The target is prefoldin subunit alpha: MSYSLYQFNGFGELLKYLDSQIESLQKTLEQLEQRYEAVKVRAEKMREIERVLEELMGEKLSPLNEVDYMGLKLVINARAIDELAVLEETIESQRDILDSLVNVRDAIQKLSEHLQGYDGIPILVQLVNGVPVRILLKETE

The starting nanobody, numbered sequentially along its chain: QVQLVESGGGLVQAGGSLRLSCAASGSTSRIIRMGWYRQAPGKQRELVAAIFKYGSIDYADSVKGRFTLSRDNAKNTVYLQMNSLKPEDTAVYYCNVSETRQYWGQGTQVTVSS

Every structure and binding outcome here comes from computation rather than experiment.

The first trial, I32S/Y54W, places below the starting design in predicted binding. Originally, the binder's I32 in CDR1 rests against target Q26, L98 and V102, while its Y54 in CDR2 meets target D19, I22 and R105. The variant has no reliable pose. Serine may cover the hydrophobic patch poorly, or tryptophan may be too bulky. The start remains the incumbent, the design to beat.

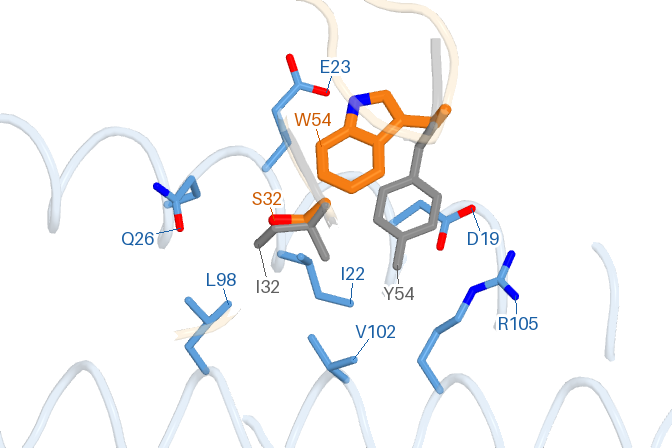
I32S/Y54W overlaid on the earlier pose near target D19, I22, L98 and V102, with old side chains gray, new ones orange and target residues blue. Each close-up shows one of several predicted models, with close polar atoms joined by dashes; the text goes by what most predictions agree on, which may be fewer bonds.

Predicted affinity is roughly maintained after E99I, so the swap is not kept. This CDR3 glutamate only grazes target L98, and isoleucine merely brushes target Q26 and L98, probably too lightly for its hydrophobicity to pay off.

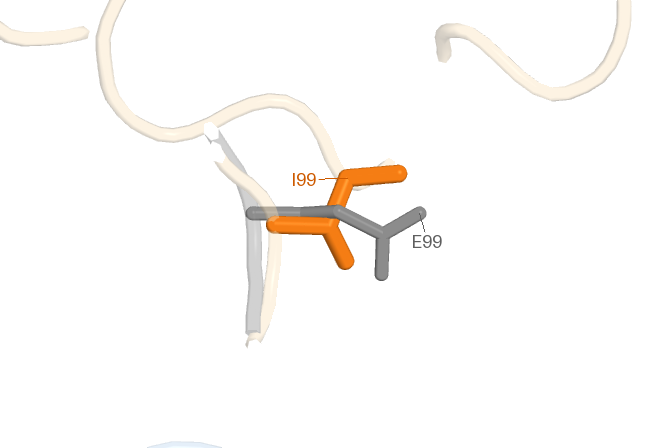
E99I, with no target residue close enough to draw.

The sequence containing R30Y is predicted to bind more loosely and is dropped. In CDR1, R30 forms a salt bridge with target D99, lies against V102 and hydrogen-bonds to N103. The tyrosine variant cannot be placed with confidence, but a rigid, neutral ring seems a poor substitute for a flexible cation beside an aspartate.

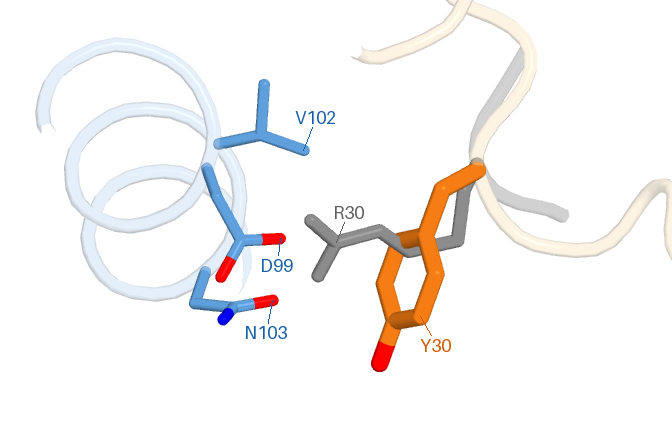
R30Y beside target D99, V102 and N103.

In the computational screen, I32V/Y54F is predicted to weaken binding, and the incumbent stays. Valine trims a carbon from the side chain touching target L98 and V102, while phenylalanine removes the hydroxyl from the ring beside target D19 and R105. No dependable pose emerges, and either small loss could be responsible.

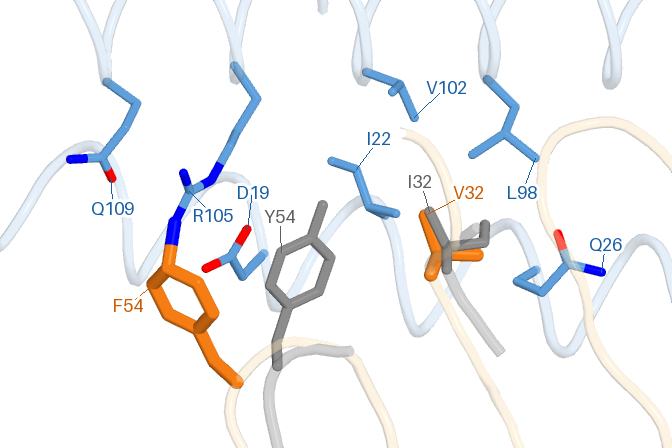
I32V/Y54F among target D19, I22, L98, V102 and R105.

Per the model, binding moves downward after R30N/F52T/E99A, so none of the three is kept. The swaps remove the charge that pairs with target D99, the CDR2 ring lying on target E23 and K27, and a glutamate that hardly reaches the target. With the pose uncertain too, their effects cannot be separated.

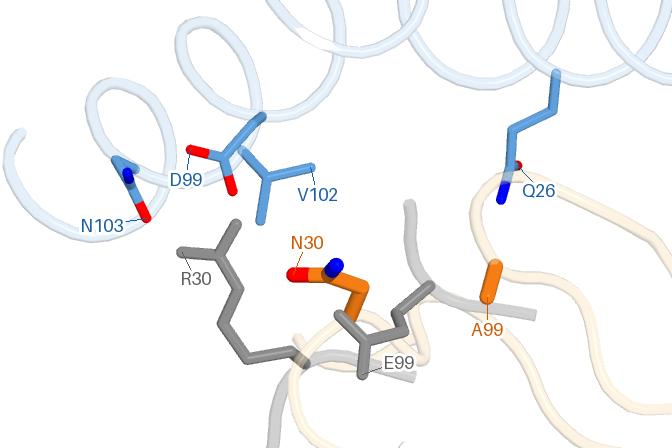
R30N and E99A, with target Q26, D99, V102 and N103.

With F52I alone in place, predicted binding is weaker than the incumbent's, and phenylalanine stays. There is no trustworthy pose to inspect, but a flat ring plausibly covers the carbon stems of target E23 and K27 better than a smaller, branched side chain can.

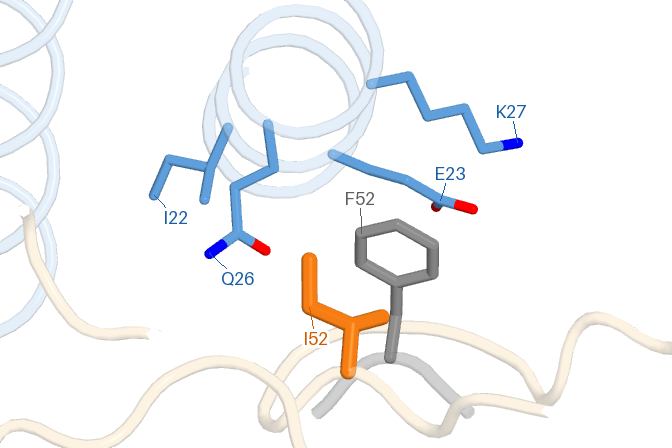
F52I near target I22, E23, Q26 and K27.

Scoring puts R30A/S56H below the incumbent in predicted binding, and the pair is set aside. Alanine cannot reproduce arginine's bonds to target D99 and N103, while histidine replaces a CDR2 serine that hydrogen-bonds to target E23. The new contacts are uncertain. Losing the long cation is a reasonable suspect, given R30Y, but is not isolated here.

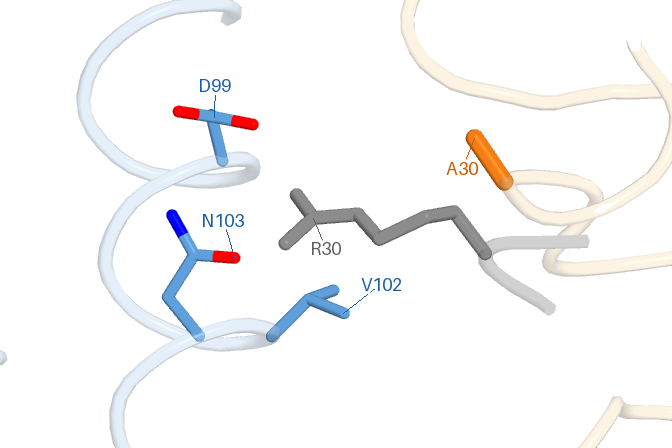
R30A beside target D99, V102 and N103.

Predicted affinity increases following F52W/Q102T, making this the new incumbent. Tryptophan keeps the packing against target E23 and K27 and extends it to Q26. In CDR3, threonine preserves glutamine's hydrogen bond to target E33. Elsewhere, the binder's Y54 gains a hydrogen bond to target D106. The broader ring is an appealing explanation, though either swap could contribute.

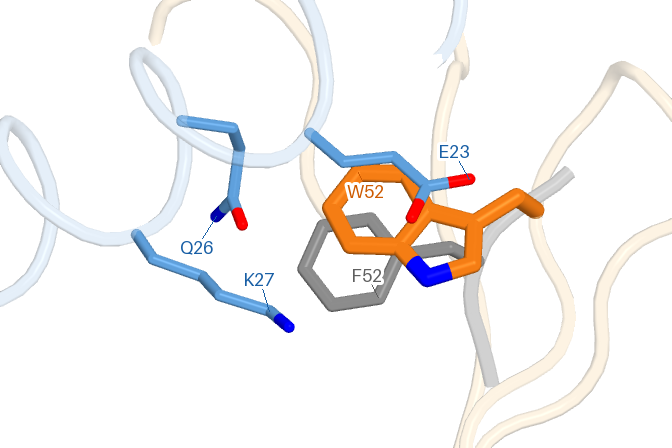
F52W against target E23, Q26 and K27.

The sequence carrying E99D is predicted to bind more tightly and takes over as incumbent. The binder's side chain becomes one carbon shorter while keeping its charge. Both versions only skim target L98, so the contacts do not explain the gain.

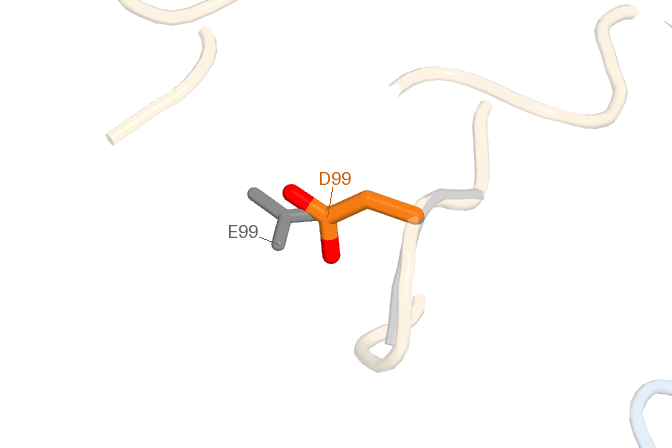
E99D, with no target residue within drawing distance.

Changing that same binder residue again, with D99A, is predicted to weaken binding, so aspartate stays. Alanine has the same glancing contact with target L98, but the binder's neighboring T100 loses its packing there. Position 99 may therefore act indirectly, through the shape of CDR3.

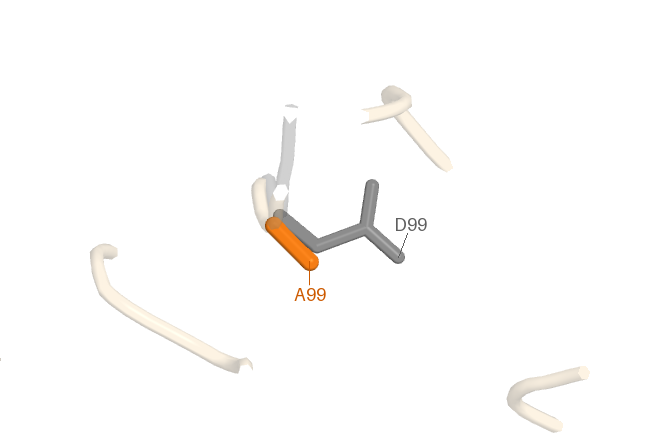
D99A in the binder, with no target residue near enough to show.

Modelled binding moves sharply downward after W52Y, and tryptophan is retained. In this comparison both rings lie against target E23 and Q26, yet with tyrosine the binder's I32 and S98 both lose their packing on target Q26. The larger ring may help seat the surrounding loops.

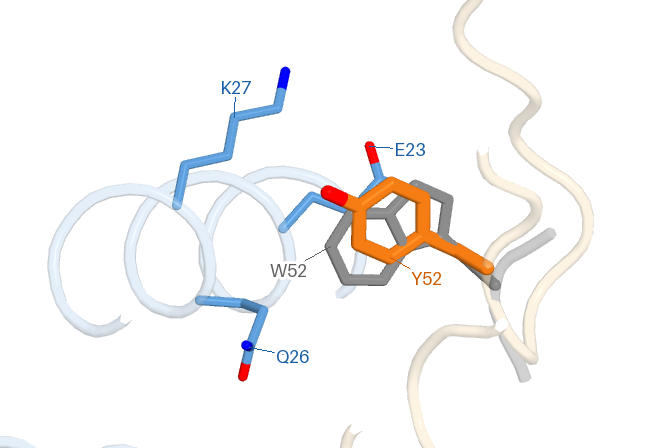
W52Y beside target E23, Q26 and K27.

With R33K in place, binding is predicted to be stronger, and the swap is carried forward. The incumbent's CDR1 arginine makes a salt bridge with target E30. Lysine keeps it while adding a hydrogen bond and packing with target Q26, suggesting that its slimmer tip fits better between the two.

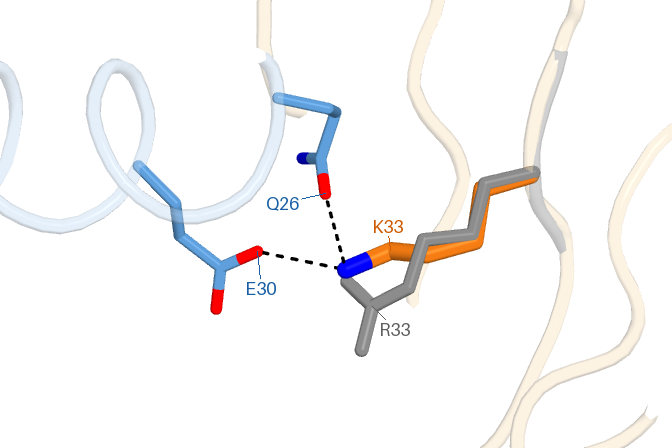
R33K with target Q26 and E30.

R101Y scores about level with the incumbent in predicted binding and is not adopted. The CDR3 arginine leans on target R95, bringing two positive charges close. Tyrosine keeps the packing without the like-charge pairing, so that repulsion apparently costs little.

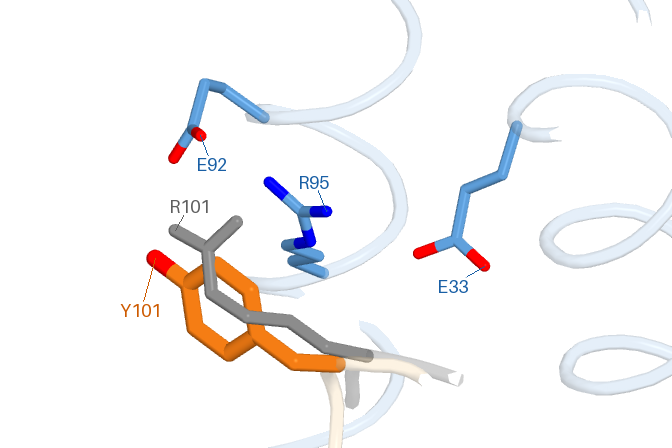
R101Y near target E33, E92 and R95.

Computed affinity rises following R30K/S56H/S98A, and all three swaps join the incumbent. Lysine keeps the hydrogen bond to target N103 but gives up the salt bridge to target D99. Histidine retains serine's hydrogen bond to target E23 and adds packing against it. In CDR3, alanine still touches target Q26, though it loses a hydrogen bond there. The binder's T102 and framework W104 also come to rest on target E30. Added packing may outweigh the lost polar bonds, but no single swap can take the credit.

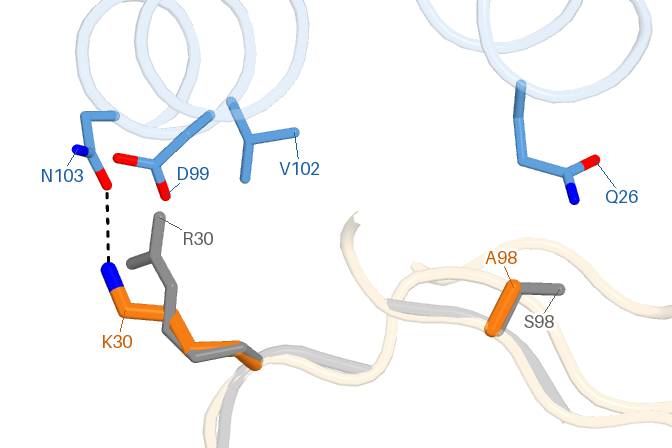
R30K and S98A, with target Q26, D99, V102 and N103.

The sequence containing K53R is expected to bind about as tightly as the incumbent, so lysine stays. Either CDR2 side chain forms a salt bridge with target D106. Arginine adds contact with target V102, and the binder's W52 regains contact with target K27, without evident benefit. The charge pair is probably what counts.

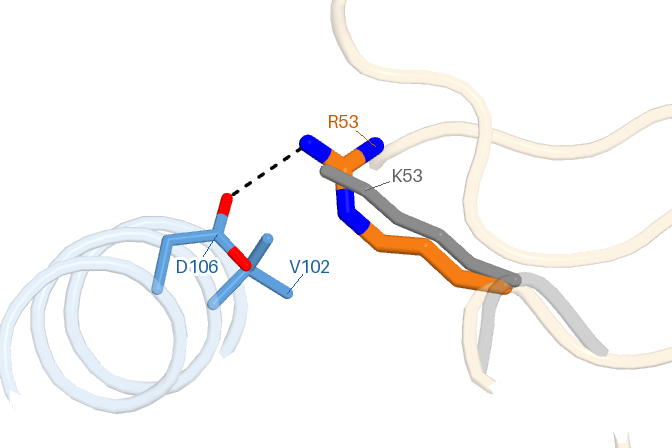
K53R beside target V102 and D106.

The screen predicts that Y54N/T100I greatly weakens binding, and the pair is dropped. Asparagine still touches target D19 but loses tyrosine's packing on R105 and hydrogen bond to D106. Isoleucine keeps threonine's contacts with target L98 and D99 but not R95. Farther away, the binder's K33 lets go of target Q26, and its H56 stops packing on target E23. New hydrogen bonds from binder W52 to target E23 and binder T102 to target Q26 apparently cannot compensate.

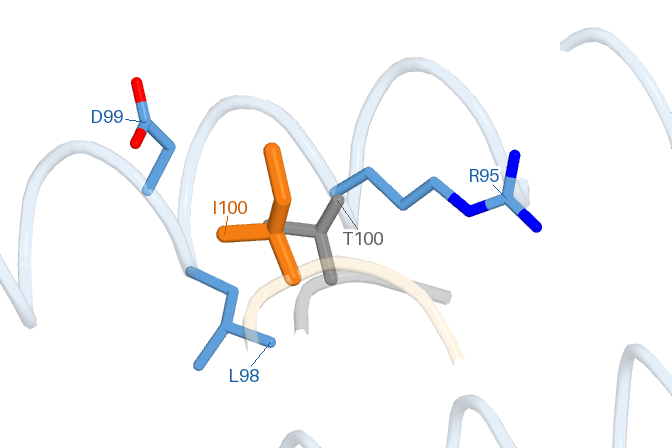
T100I against target R95, L98 and D99.

Per the model, binding falls steeply after N96H/T100E, leaving the incumbent unchanged. In CDR3, N96 scarcely reaches target E30, whereas T100 nestles against target R95, L98 and D99. The variant has no reliable pose. Glutamate might be repelled by the target's aspartate, or histidine might crowd its surroundings.

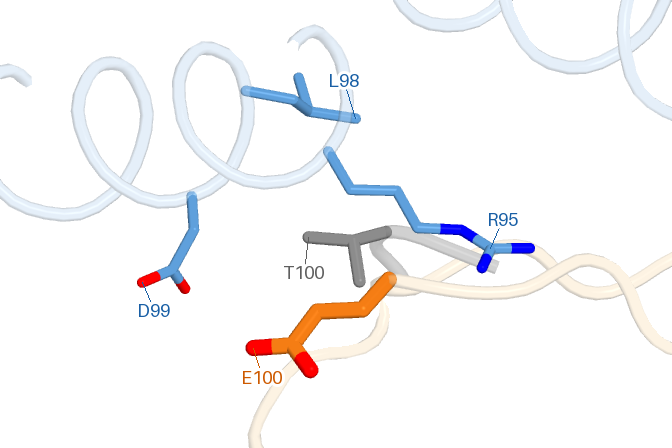
T100E overlaid on the earlier pose, with target R95, L98 and D99.

The best design overall carries R30K/R33K/F52W/S56H/S98A/E99D/Q102T. Its interface is confidently modelled, and its predicted binding is far better than the start's.

Its sequence: QVQLVESGGGLVQAGGSLRLSCAASGSTSKIIKMGWYRQAPGKQRELVAAIWKYGHIDYADSVKGRFTLSRDNAKNTVYLQMNSLKPEDTAVYYCNVADTRTYWGQGTQVTVSS

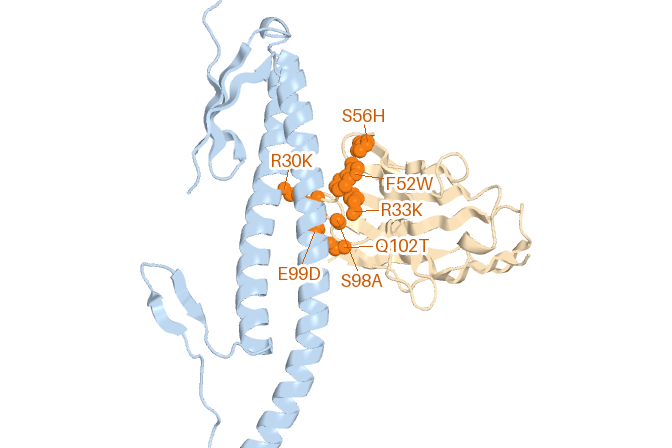
The final complex, with the target pale blue, the binder pale orange and side chains that differ from the start as orange spheres.

The predictions favor a binder that packs closely against this target's helices while pairing with their charges. At the center, binder I32 covers target Q26, L98 and V102, and the broad ring of binder W52 covers target E23 and Q26. The binder's Y54 offers a ring to target D19 and R105 and a hydrogen bond to D106. Binder K33, K53 and D58 form salt bridges with target E30, D106 and K27, respectively. Binder Y37, H56 and T102 add hydrogen bonds to target E30, E23 and E33.

Within the binder, the predictions also favor a long, flexible cation at 30, lysine over arginine at 33 and aspartate at 99, while 53 accepts either cation and 101 tolerates tyrosine. They argue against isoleucine or tyrosine at 52 and tyrosine at 30. Shrinking I32, replacing Y54 and enlarging T100 also look unfavorable, though those changes were tried only in combinations.